Designing a minibinder against a META domain-containing protein

Our target is a META domain-containing protein from Maritimibacter sp.

Here is its sequence: MIRLSLTLAAATLALAACSGPAPVAPGANVLPAAESYQDQVWELELVDGAVFSARPVRATVEFSRNGYAFNGACNSRSGNYVLGSAGMLVMTPGEQTEVACADPADARFFALVDAVTELRVTRAGLSLMTADGREMAFRPYS

And here is the minibinder we start from: MKKIKLSKKQKKKILFYLFDNIEAVEDMFDKIDDKGLEALQKQVMLLAERFGLDLEEVEEKAEKYWEENQ

A model of the two together, with the target as the first chain:
Amino acid sequence: MIRLSLTLAAATLALAACSGPAPVAPGANVLPAAESYQDQVWELELVDGAVFSARPVRATVEFSRNGYAFNGACNSRSGNYVLGSAGMLVMTPGEQTEVACADPADARFFALVDAVTELRVTRAGLSLMTADGREMAFRPYS
Amino acid sequence: MKKIKLSKKQKKKILFYLFDNIEAVEDMFDKIDDKGLEALQKQVMLLAERFGLDLEEVEEKAEKYWEENQ
Repeated sequence: MIRLSLTLAAATLALAACSGPAPVAPGANVLPAAESYQDQVWELELVDGAVFSARPVRATVEFSRNGYAFNGACNSRSGNYVLGSAGMLVMTPGEQTEVACADPADARFFALVDAVTELRVTRAGLSLMTADGREMAFRPYS
Repeated sequence: MKKIKLSKKQKKKILFYLFDNIEAVEDMFDKIDDKGLEALQKQVMLLAERFGLDLEEVEEKAEKYWEENQ
């Protein structure tokens, strides 16, 4: 008798046997609606619930259909992205600057950006999650 | 233990498999250069870490998925 079974998880999560996250099946994914995050500017507010910078600092992202643009205190980066099920996110650099910057917020911002693997959209705004589980919470830029 | 070095084509197949978004993946690979391919290698490793993926298994499944969608 299967142990079942009972794993309510099997019934409610629709998991394949021995799954874990490895089997990524095409089709049944849930993606954020394009208009919920695309073609608007997002300003970084919080990292792990704490204010990113006590002073006003440019730290923004914008997504188009297939492209992204990050703007930090001194530097910028743009390129292509792919968004998938569970909010899985891959970004490649197309263009980026490497200007020396006296404001440490610039390097801190792009160090977080380098580790981003996930995009979420919530009522509060846009979140980008790093591989080690840090959350960059963005709000709409007015 | 395993330091997987992926070719450009292997990276493309993995992204087709994981994201199932042909248009976005094709657009990315039409524009990607050597620096972008190096960054993409690092991002695939981060995805595997975050989402608990076995990259050898993913590569095998990506190859099969690619063959089935020719």

Whatever I say about binding or structure comes from computational prediction, not from a laboratory experiment.

We begin in the binder's second helix. With the swap p.Lys31Asn, the predicted interaction is essentially undisturbed. The lysine only grazes the target's Asn80, and the asparagine finds no lasting partner, so there seems little to lose. The starting design remains our reference, the best design so far.

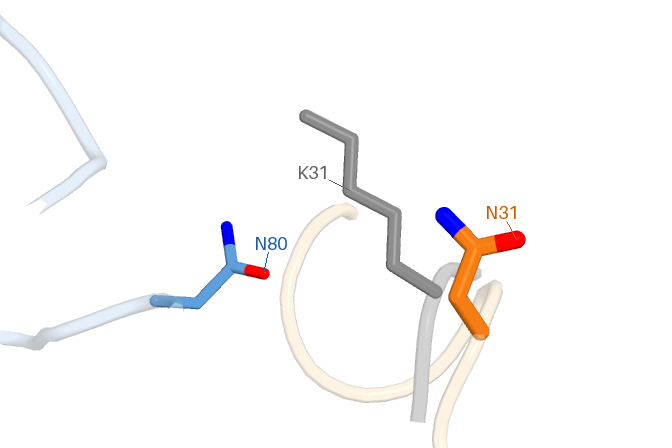
Here is p.Lys31Asn beside target Asn80, with the old side chain gray, the new one orange and the target in blue. The close-ups each come from a single predicted structure, whose polar contacts are dashed; the description keeps to bonds found in a majority of the models.

With p.Glu23Gln, in the same helix, the binder may well bind far less avidly, according to the prediction. The glutamate forms a salt bridge with the target's Arg65, and the variant cannot be placed reliably on the target. Glutamine has nearly the same shape, which points to the missing charge as the cause.

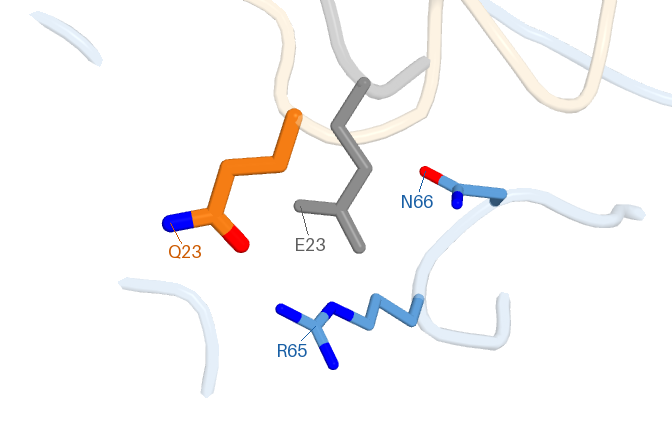
The p.Glu23Gln variant is laid onto the reference pose, beside target Arg65 and Asn66.

Now put p.Phe51Val into the third helix; the binder is predicted to bind much less readily. Phenylalanine rests against the target's Met88 and Glu118, whereas valine keeps only Met88. Farther away, the salt bridge to target Arg65 and the hydrogen bond to Asn80 also disappear, so the large ring may help seat the whole binder.

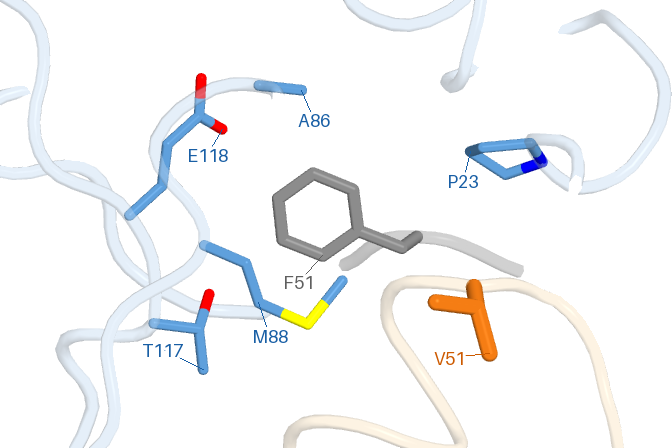
This is p.Phe51Val, with target Met88, Thr117 and Glu118 among its neighbors.

Should we make p.Tyr17Asn, in the first helix, recognition of the target is expected to deteriorate sharply. Neither residue holds a steady contact with the target here, so the contacts do not explain the loss.

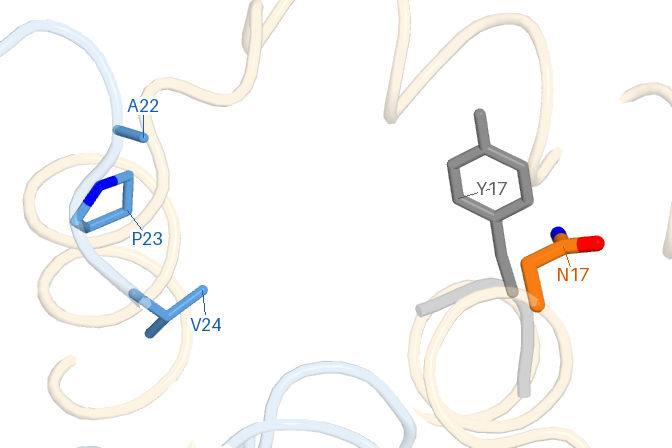
We see p.Tyr17Asn alongside target Ala22, Pro23 and Val24.

The binder with p.Leu53Phe comes out as a predicted hit comparable to the reference. This position, in the loop after the third helix, has no consistent target partner with either side chain. One large hydrophobic residue apparently stands in for another, and we keep the leucine.

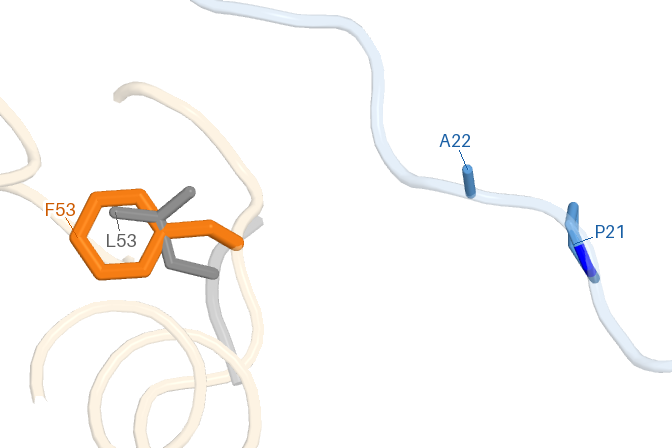
Here p.Leu53Phe appears with target Pro21 and Ala22.

Following p.Phe51Tyr, the modelled complex shows roughly unchanged binding. Tyrosine keeps the contact with the target's Met88 and trades Glu118 for the target's Pro23. Set beside the valine result, this suggests that the site suits a large aromatic ring, with or without a hydroxyl. The reference keeps its phenylalanine.

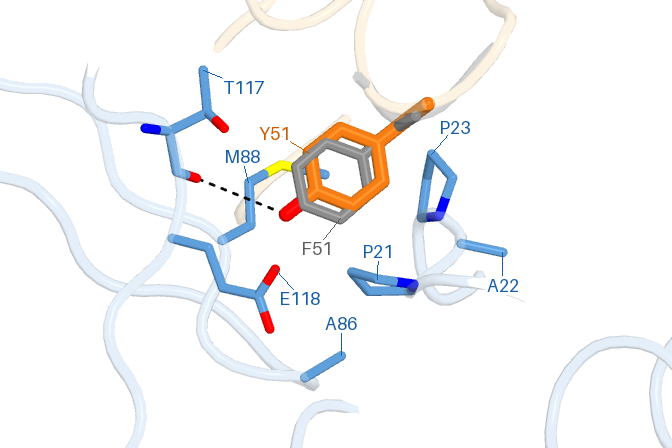
This view shows p.Phe51Tyr among target residues including Pro23, Met88 and Glu118.

Due to p.Tyr17Met, the computed interaction is badly undermined. Methionine, like the tyrosine it replaces, makes no lasting target contact. Since both a polar and a hydrophobic replacement fare poorly, the ring may support the binder's own structure, although the contacts cannot tell us that.

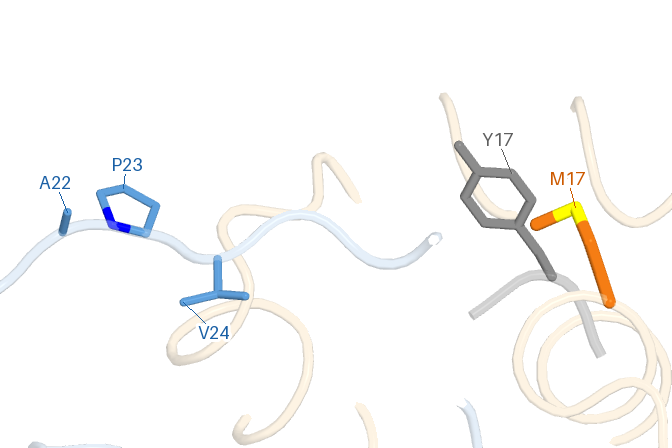
The swap p.Tyr17Met is drawn with target Ala22, Pro23 and Val24.

With p.Asp27Glu, in the second helix, the prediction is that the binder may well bind much as before. Aspartate hydrogen bonds to the target's Asn80, while the longer glutamate lies against the target's Asn66 and bonds there instead. Either amide seems an acceptable partner, and we stay with aspartate.

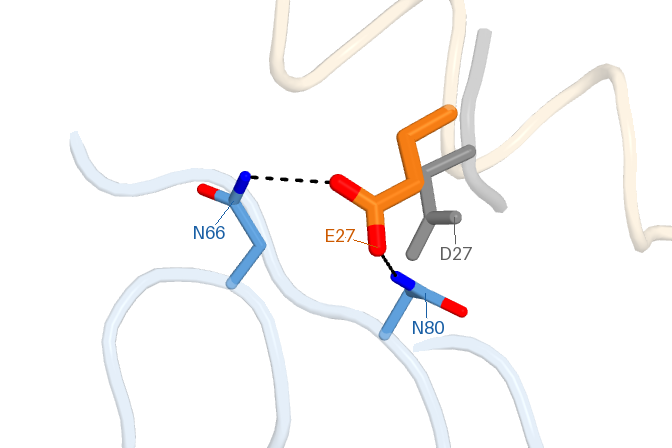
Here is p.Asp27Glu with target Asn66 and Asn80.

Now put p.Leu40Thr into the third helix; the modelled binder engages far less readily. Leucine sits against the target's Thr92, and the shorter, more polar threonine gives up that contact. The binder shifts, losing its links to target Arg65 and Asn80, so the leucine probably helps hold the second helix in position too.

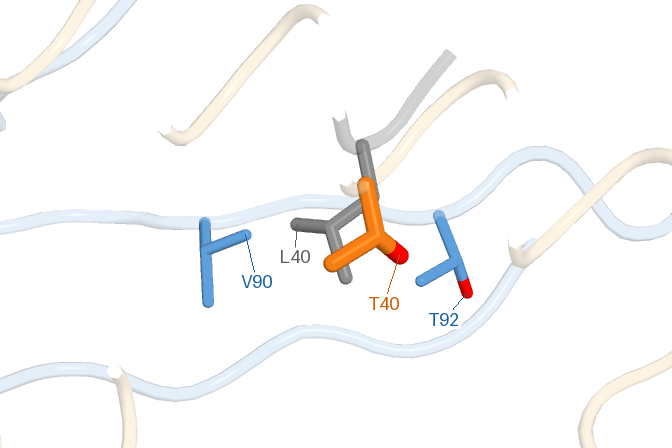
We see p.Leu40Thr next to target Val90 and Thr92.

Should we make p.Phe19Ile, in the loop after the first helix, predicted recognition deteriorates severely. The phenylalanine spreads across the target's Val82, Leu83, Gly84, Met88, Leu89 and Val90, a largely hydrophobic stretch of strands. With isoleucine, no dependable binding arrangement emerges. Being hydrophobic appears insufficient here, perhaps because a branched chain cannot cover what a flat ring does.

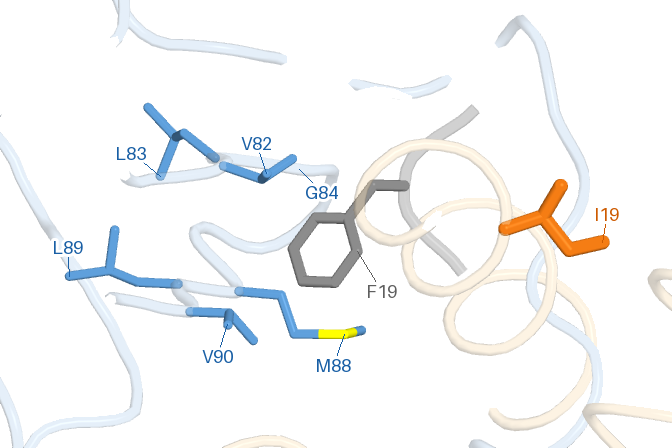
The p.Phe19Ile variant is laid onto the reference pose, with target Val82 to Gly84 and Met88 to Val90.

The binder with p.Asp20Pro, one step along that loop, is a stronger predicted hit than the reference. Aspartate only brushes the target's Gly27, and proline just skims its Leu83 and Gly84. Some packing against target Val82 and Val90 is even lost elsewhere, so contacts hardly explain the gain. Proline restricts the backbone and may steady the loop carrying the binder's Phe19. This variant becomes the reference.

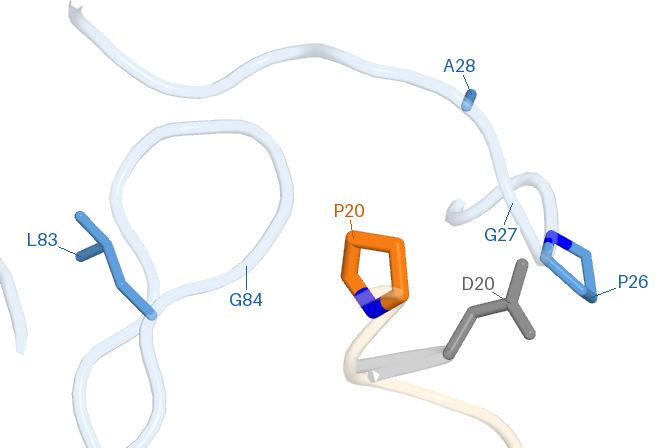
This is p.Asp20Pro near target residues including Gly27, Leu83 and Gly84.

Following p.Ala39Tyr, in the third helix, the complex shows improved predicted binding. Alanine touches only the target's Pro93. Tyrosine keeps that contact, lies against target Asp114, and hydrogen bonds to both Arg77 and Asp114. Its reach and its hydroxyl seem to outweigh a hydrogen bond lost between binder Gln43 and the backbone of target Met91. The reference now carries both Pro20 and Tyr39.

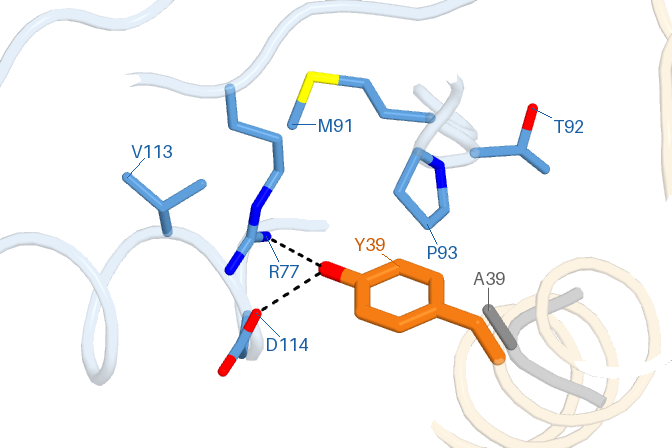
Here p.Ala39Tyr is shown with target residues including Arg77, Pro93 and Asp114.

Due to p.Ile32Glu, in the loop after the second helix, the modelled interaction is greatly weakened. Isoleucine lightly touches the target's Thr92, while glutamate settles against Pro93. The binder's Asp27 and Met28 both let go of target Asn80, and its Tyr39 no longer rests on Asp114. A charge here may disturb the surrounding packing, despite new contacts elsewhere.

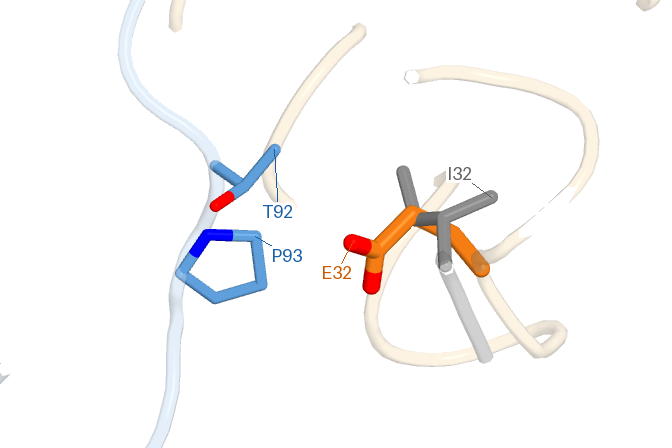
We see p.Ile32Glu beside target Thr92 and Pro93.

With p.Leu53Glu, the binder is expected to bind far less avidly. In the current reference this leucine does reach the target's Met88. Glutamate does not, and the binder's nearby Phe51 loses target Ala86 and Thr117. Since phenylalanine is tolerated here in the starting design, hydrophobic character probably matters more than exact shape.

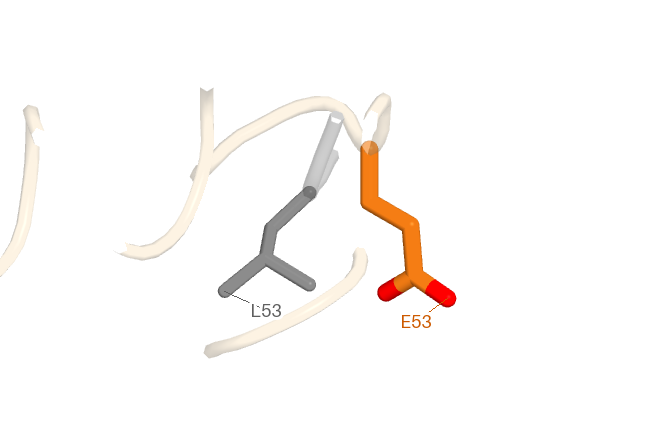
For p.Leu53Glu, the old binder is laid onto the new pose, with no target residue close enough to draw.

Now put p.Val25Leu into the second helix; the binder is computed to bind much less readily. Leucine meets the target's Val82 more fully than valine does, but the binder's Met28 loses that same residue, and its Tyr39 and Phe51 give up packing as well. The extra bulk may gain a contact at the expense of the wider fit.

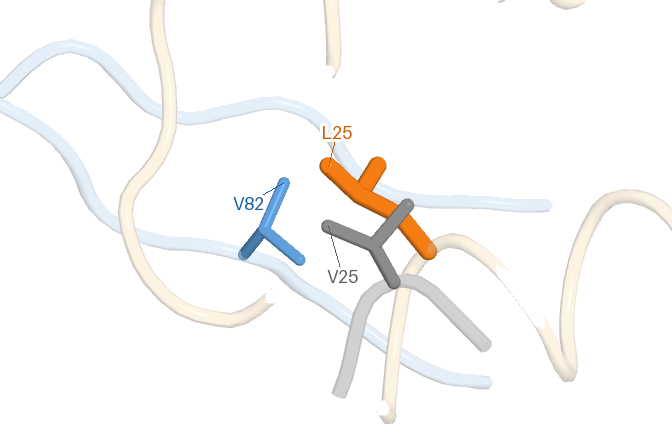
This view shows p.Val25Leu with target Val82.

Should we make p.Leu15Ser, in the first helix, recognition is predicted to fall off steeply. Leucine just reaches the target's Val82 and Val90, serine holds neither, and the binder's Tyr39 loses its packing against target Asp114. Such light contact makes me suspect that the leucine also supports the binder's hydrophobic core.

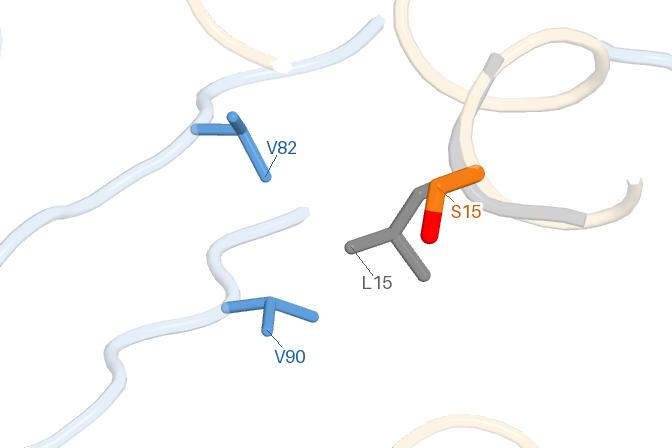
Here is p.Leu15Ser with target Val82 and Val90.

The best design overall therefore carries p.Asp20Pro and p.Ala39Tyr. It is predicted to bind far better than the starting design, with a confidently modelled interface.

Here is its sequence: MKKIKLSKKQKKKILFYLFPNIEAVEDMFDKIDDKGLEYLQKQVMLLAERFGLDLEEVEEKAEKYWEENQ

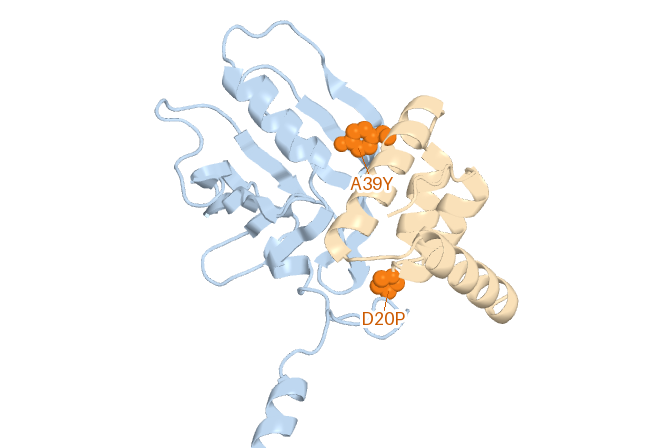
The whole final complex has the target in pale blue and the binder in pale orange, with Pro20 and Tyr39 as orange spheres.

So what does this target want? The predictions favor hydrophobic cover for its strands around Val82, Met88, Val90 and Thr92. The binder supplies that with phenylalanine at 19, an aromatic ring at 51, Met28, Leu40 and a large hydrophobic residue at 53. Around this patch, they favor a negative charge at binder position 23, which meets target Arg65 in the starting design, either acidic residue at 27, and tyrosine at 39 to reach target Arg77 and Asp114. They also favor proline at 20 and keeping Tyr17, which rests on target Pro26 in the final complex.

On the binder, the predictions argue against removing the rings at 17, 19 or 51, neutralizing Glu23, enlarging Val25 to leucine, putting small polar residues at 15 or 40, and placing glutamate at 32 or 53. Several of those positions scarcely meet the target, so sparse contact alone does not make a residue safe to swap.